A helical minibinder and its variants on a phage associated protein

The surface that the binder covered on its target, a phage associated protein, consisted mainly of a helix and the loop leading into it. Three tryptophans, an isoleucine and a phenylalanine lay there among polar and charged residues. All structures and outcomes described here were computed predictions, and none was measured in a laboratory.

The target sequence was: MSRKKEVLAYIRKNPGCTATAVANEVFGKWRWSGWIFARNDIGALCDEGLVGERFYRGVSVFYPVEVKEAV

The starting minibinder, of 79 residues, was: SEAERNAAILRALKQIFERIARKYLRIARRRGMSLREARMLALRQMSAYVRVVKENSSVSDEDLARVVDQVEPEWHRLQ

Modelled complex:
């Protein structure tokens, strides 16, 4: 199940979070499919330019990319 | 038919995911990798297959979730 809006909101509130943190908080209790769908939503948000991926000690961490209203 | 094609895809994914689970459990035993790290590597590999199937078929997210979660009892049984 896709929950991209909820995932983006979580990352905006918790910059530097891991995919596991997203899975636990947006997709309920930690289950295998929850992690996969969380990672897929994060990947889509990265492809759209809304989330940036960085590595911290070998682990991917995710940050919001600031979105400004276009004029 | 699309239903028969999707059923075949899901059967193939289940077999692939079970092989992935056994692969990383074997690596963990052989190389002294933690079970947590082995699980994360298995999940990353399974995620790549899920993404490809989502992009190239009409298989539902519910069916994909079911196939993924069917691996979890097998993972625990093999430990």
């Amino acid at each position: 199940m896709s929950r991209k809006k909820e995932v983006l909101a979580y990352i905006r509130k918790n910059p530097g979070c891991t995919a596991t943190a997203v899975a636990n908080e947006v997709f309920g209790k930690w289950r295998w499919s929850g992690w996969i769908f969380a990672r897929n939503d994060i990947g889509a948000l990265c492809d759209e330019g809304l989330v940036g991926e960085r590595f911290y000690r070998g682990v991917s961490v995710f940050y919001p990319v600031e979105v400004k209203e276009a004029v | 038919s699309e239903a028969e094609r999707n059923a075949a895809i899901l059967r193939a994914l289940k077999q692939i995911f079970e092989r992935i689970a056994r692969k990383y459990l074997r690596i963990a035993r052989r190389r002294g990798m933690s079970l947590r790290e082995a699980r994360m590597l298995a999940l990353r590999q399974m995620s790549a297959y899920v993404r490809v199937v989502k992009e190239n078929s009409s298989v539902s997210d519910e069916d994909l979730a079911r196939v993924v979660d069917q691996v979890e009892p097998e993972w625990h049984r093999l430990q």

The binder's second helix lay against target Trp30, Trp32, Trp35 and Ile36, while its third helix shared Trp32 and Ile36 and also reached Met1, Arg31, Ser33 and Phe37. Each variant was made from, and compared with, the best design up to that point, here called the template.

The S47T mutation added a methyl group to a serine in the second helix that rested on target Ile36. With it in place, the binder was predicted to bind about as well as before, and the template stayed. Thr47 made no steady contact, and the binder shifted, losing among other contacts the salt bridge from its Arg51 to target Asp47. The contacts did not explain why this cost so little.

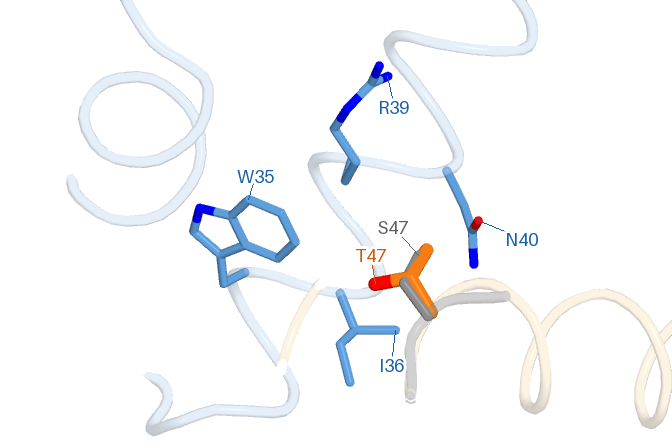
S47T beside target Trp35, Ile36, Arg39 and Asn40, with the old side chain in gray, the new one in orange and target residues in blue. In every panel, a dashed line is a polar contact in that particular model; some don't hold up in repeat predictions, and the text doesn't count them.

R39F, D61L and V68M were made together. Binder Arg39, in the second helix, had touched target Trp30 and Trp32; in the third helix, Asp61 had touched target Met1 and Phe37, and Val68 target Trp32, Ser33 and Ile36. The computed consequence for complex formation was a large loss. The binder could not be placed with confidence, so there were no contacts to interpret, and no single mutation could be blamed.

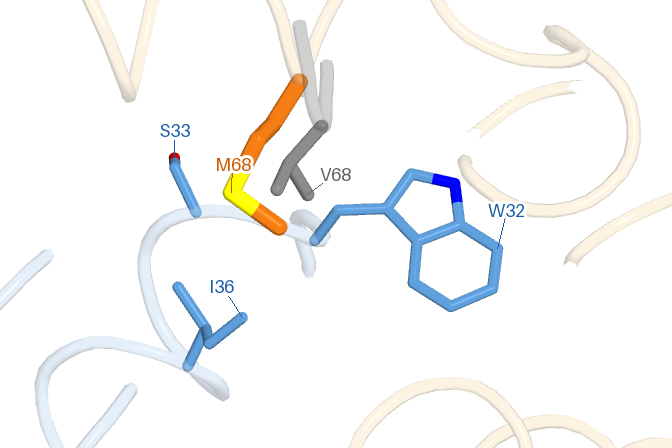
V68M with target Trp32, Ser33 and Ile36.

Another variant combined R39F, R44L and D61M, replacing the same Arg39 and Asp61 along with Arg44, a second-helix residue that grazed target Trp35. The predicted verdict for binding was impairment. Again no reliable binding mode emerged. Exchanging three charged side chains for hydrophobic ones had not helped, but the cause remained unresolved.

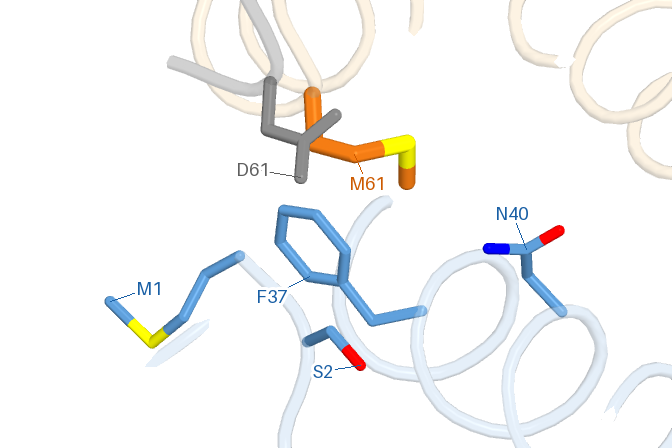
D61M with target Met1, Ser2, Phe37 and Asn40.

A21I enlarged an alanine in the first helix that had no consistent contact with the target. In this variant the binder's modelled hold was far stronger, and it became the template. Ile21 reached target Trp32, and binder Glu72 gained a hydrogen bond to the backbone of that tryptophan, although binder Val71 lost contact with it. The branched hydrocarbon probably filled space beside the indole ring that alanine had left empty.

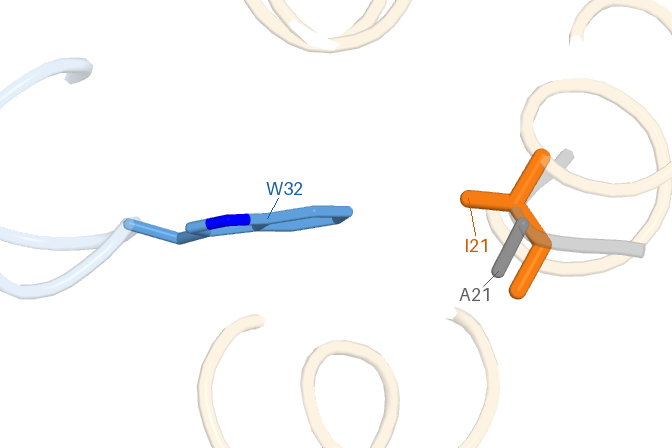
A21I with target Trp32.

L43A shortened a leucine in the second helix that lay against target Trp32, Trp35 and Ile36. Once it was in the sequence, predicted affinity was far lower. The binder no longer had a well-defined position on the target. A methyl group presumably could not span three large hydrophobic side chains as the leucine had done.

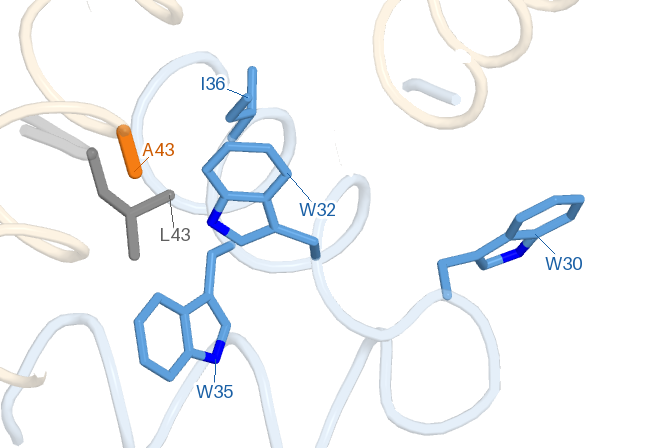
L43A with target Trp30, Trp32, Trp35 and Ile36.

I21F put an aromatic ring in place of the isoleucine that touched target Trp32. Against the template, this variant lost heavily on computed affinity. Phe21 found no lasting contact, and the binder sat differently on the target. Taken with the alanine result, this suggested a space that suited a medium aliphatic side chain but could not accommodate a rigid ring.

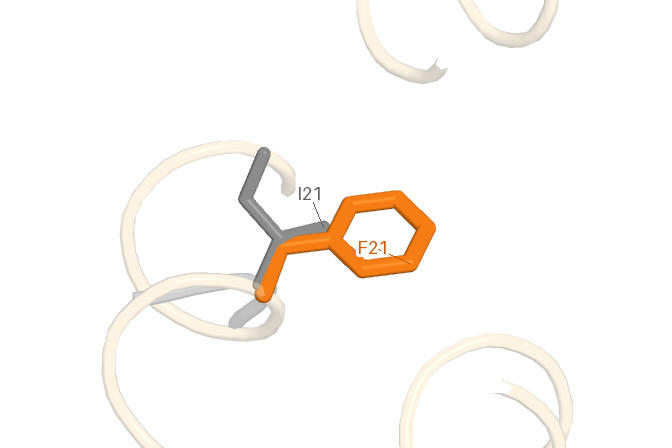
I21F, with the previous binder superimposed on the new pose.

R39A removed most of the binder arginine that, in this template, leaned on target Trp32. With alanine in place, the binder was predicted to bind better, and the mutation was carried forward. Ala39 only brushed Trp32, so added packing was not the explanation. Removing a long, charged side chain from the edge of a hydrophobic patch may itself have been favorable.

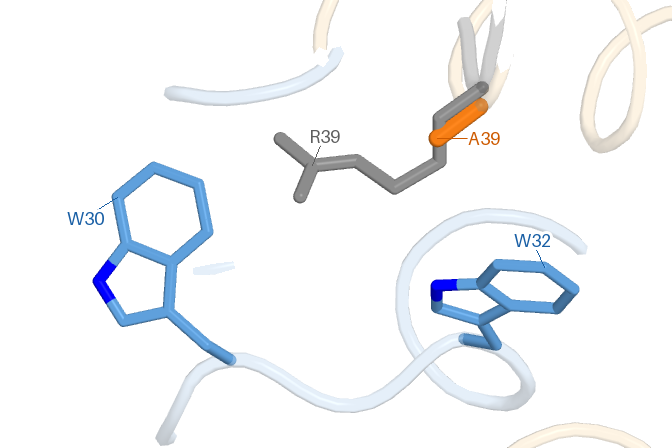
R39A with target Trp30 and Trp32.

A39M, A65I and V68I came as a set. Ala39 had only its glancing contact with target Trp32, while in the third helix Ala65 met target Phe37 and Val68 met target Trp32, Ser33 and Ile36. The modelled effect on complex formation was a gain, and all three entered the template. Met39 lay against Trp30 and Trp32, Ile65 covered Ser33 as well as Phe37, and Ile68 kept the valine's partners. Binder Ser47 also reached target Arg39, whereas binder Asp69 lost a hydrogen bond to Ser33. Fuller hydrophobic packing was the likely cause, though the credit could not be divided among the mutations.

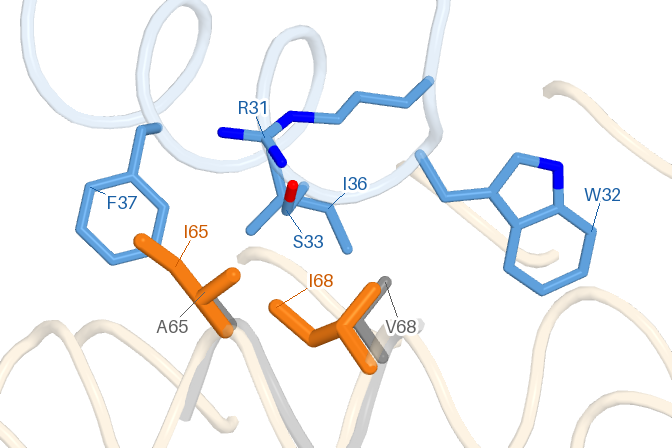
V68I and A65I with target Arg31, Trp32, Ser33, Ile36 and Phe37.

I68L moved the branch point of the side chain that touched target Trp32, Ser33 and Ile36. The computed verdict for binding was essentially no change, and isoleucine was retained. Leu68 kept Ser33 and Ile36 but lost Trp32. That contact was perhaps dispensable because several other binder residues also covered the tryptophan.

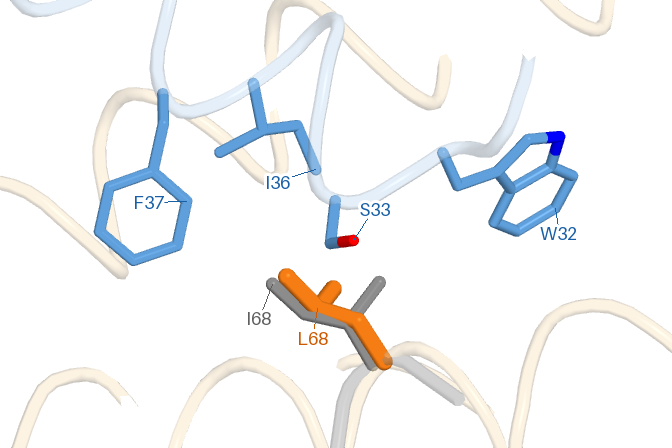
I68L with target Trp32, Ser33, Ile36 and Phe37.

M39W replaced the methionine lying against target Trp30 and Trp32. In this variant the predicted hold on the target was far weaker. Trp39 touched Trp32 and Trp35 instead, while binder Met40 lost Trp35 and binder Leu43 lost Trp30. The bulky indole appeared to disturb its neighbors' packing. Both variants containing R39F had also fared poorly, which fitted this reading without proving it.

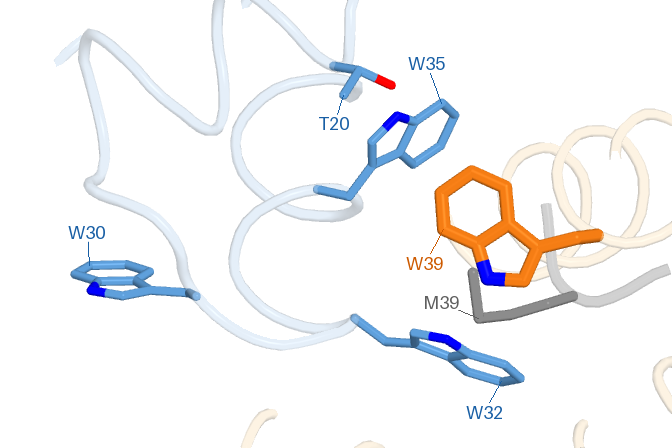
M39W with target Thr20, Trp30, Trp32 and Trp35.

R51K exchanged one positive residue for another where the second helix formed a salt bridge with target Asp47. The variant roughly tied with the template on predicted affinity and was not adopted. Lys51 made only marginal contact with target Asn40 and Asp47. The salt bridge therefore seemed to contribute little, as is common for ion pairs at the rim of an interface, where water competes for both partners.

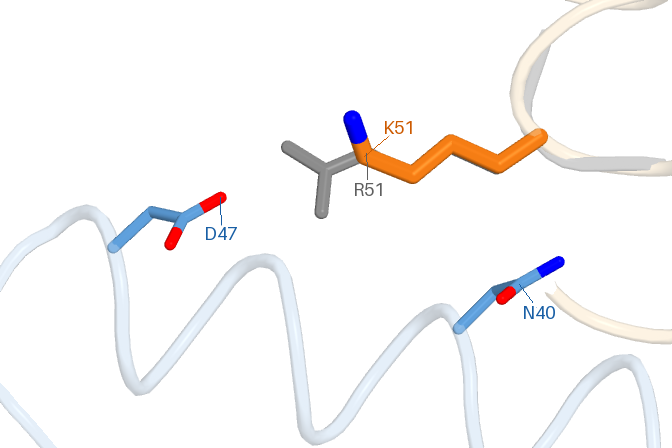
R51K with target Asn40 and Asp47.

E72V replaced a third-helix glutamate that both lay against target Trp32 and formed a hydrogen bond to its backbone. With valine there, the binder was expected to bind far worse. Val72 still touched Trp32, but its side chain could not accept a hydrogen bond. Binder Ile21 and Met46 lost Trp32 and binder Leu43 lost Trp30, although binder Met40 and Ile65 gained tryptophan contacts. The polar bond may have kept the surrounding hydrophobic residues in register.

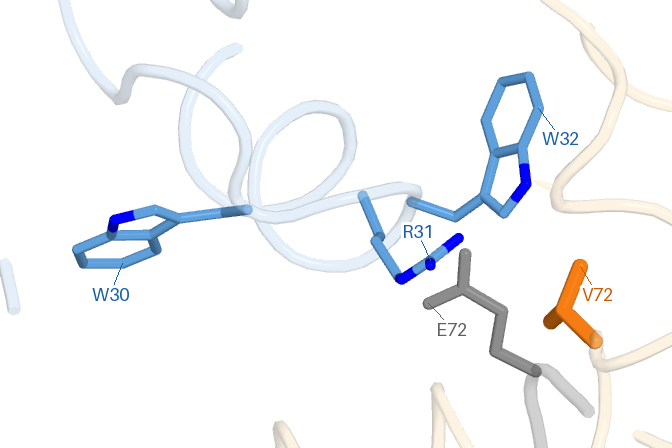
E72V with target Trp30, Arg31 and Trp32.

S47D, V50L and D61E were introduced together. Binder Ser47 had touched target Ile36 and Arg39 and made a backbone hydrogen bond to Asn40. Val50, a turn further along, had touched Ile36, and Asp61 had met target Phe37 and bonded to the backbone of Met1. The predicted consequence for the complex was a large loss. Leu50 and Glu61 kept their predecessors' contacts, but the binder's new Asp47 retained only Ile36. Binder Leu43 and Met46 lost Ile36, and binder Arg44 lost target Arg39. Extra charge or bulk near Ile36 may have lifted the second helix, though no mutation was tested alone.

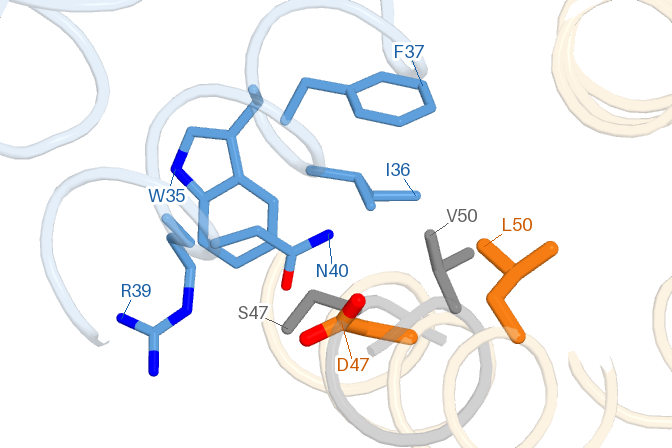
S47D and V50L with target Trp35, Ile36, Phe37, Arg39 and Asn40.

K54R altered a second-helix lysine that scarcely reached target Phe37. The modelled verdict was no appreciable change in binding, and the template stood. Arg54 settled against Phe37, and binder Arg51 gained a contact with target Asn40. These peripheral additions apparently offered little, perhaps because ordering a flexible side chain offsets what its contacts gain.

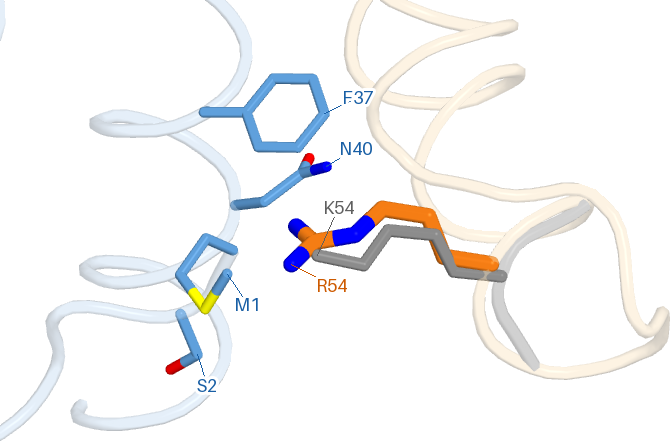
K54R with target Met1, Ser2, Phe37 and Asn40.

E72L placed a leucine at the site of the glutamate bonded to the backbone of target Trp32. The binder's computed hold on the target was far weaker. Leu72 touched target Arg31 and Trp32, but the hydrogen bond was gone, and binder Leu43 again lost Trp30. The agreement between two differently shaped hydrocarbons pointed to the missing carboxylate, since a backbone NH is costly to cover without giving it an acceptor.

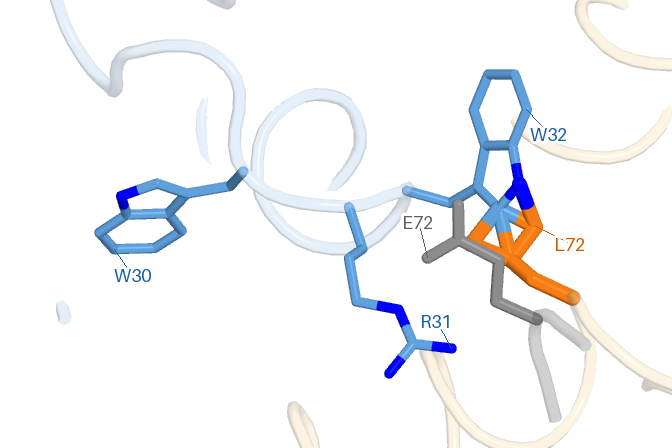
E72L with target Trp30, Arg31 and Trp32.

R44M replaced a binder arginine that lay on target Trp35 and Arg39, close to the latter's positive charge. Once methionine was in the sequence, predicted affinity was about the same, and the mutation was not kept. Met44 touched both residues without the like charge. Any repulsion had probably been mild, and either long side chain could supply the packing.

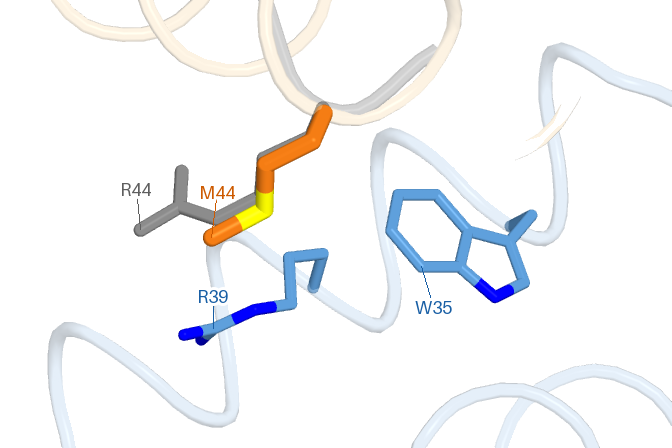
R44M with target Trp35 and Arg39.

I21E, R44P and E72H together changed two binder residues that touched target Trp32, Ile21 and Glu72, and the arginine lying on target Trp35 and Arg39. Against the template, the variant lost by a wide margin on predicted affinity. Glu21 and His72 made no steady contacts, and Pro44 only grazed Arg39. Contacts elsewhere were rearranged, with binder Phe17 now meeting target Ile36. A charge at a hydrophobic site, a proline within a helix and the lost hydrogen bond were all plausible causes that could not be separated.

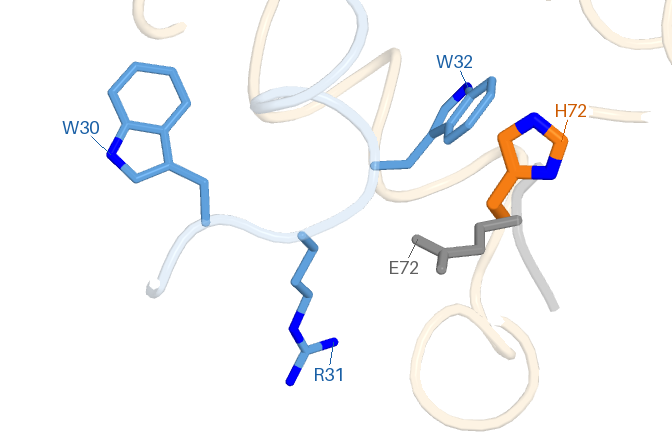
E72H with target Trp30, Arg31 and Trp32.

I68F substituted an aromatic ring for the isoleucine touching target Trp32, Ser33 and Ile36. With it in place, the binder was predicted to bind worse. Phe68 kept all three partners, but binder Met46 lost Ile36 and binder Ser47 lost its backbone hydrogen bond to target Asn40. Since leucine had been tolerated, the greater bulk of the ring probably displaced the neighboring helix.

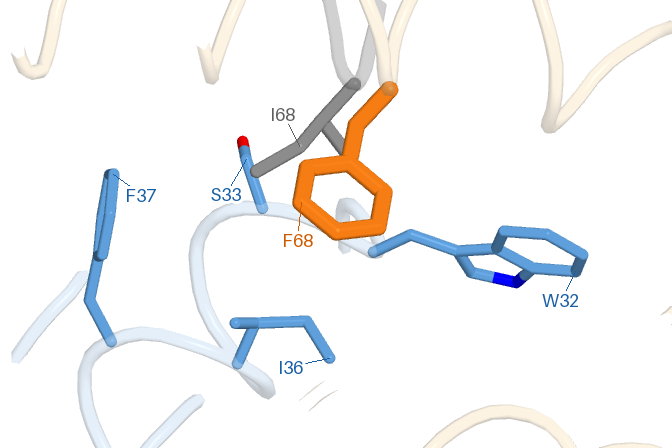
I68F with target Trp32, Ser33, Ile36 and Phe37.

The best design overall differed from the start by A21I, R39M (by way of alanine), A65I and V68I. It was predicted to bind far better than the starting design, and its interface was modelled with confidence.

Its sequence was: SEAERNAAILRALKQIFERIIRKYLRIARRRGMSLREAMMLALRQMSAYVRVVKENSSVSDEDLIRVIDQVEPEWHRLQ

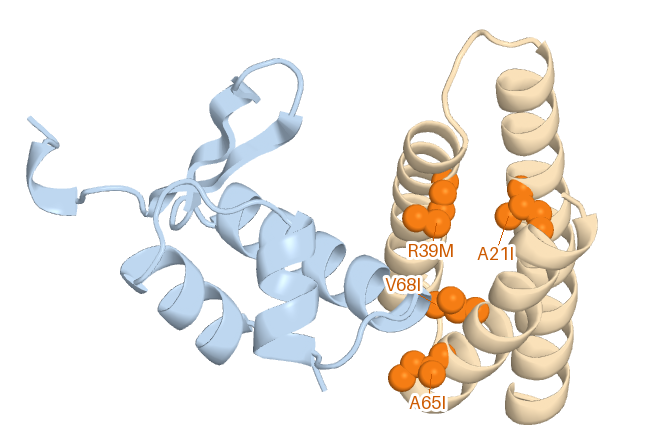
The final complex, with the target in pale blue, the binder in pale orange and the side chains that differ from the start as orange spheres.

On this target, the predictions favored a binder that surrounded Trp32 and its hydrophobic neighbors with medium-sized nonpolar side chains. Binder Leu43 spanned the center of the patch, and Ile21 reached Trp32 from the first helix. Met39, Ile65 and Ile68 were favored as a group; leucine served about as well at position 68, and even alanine was preferred to arginine at 39. The polar residue with the clearest support was binder Glu72, with its hydrogen bond to the Trp32 backbone, whereas binder positions 44, 51 and 54 each tolerated another long side chain. The predictions weighed against shortening Leu43, replacing Glu72 with a hydrocarbon, and placing aromatic rings at binder positions 21, 39 or 68. Less certainly, because the mutations came in groups, they also disfavored added charge or bulk beside target Ile36, an acid at binder position 21 and proline in the second helix.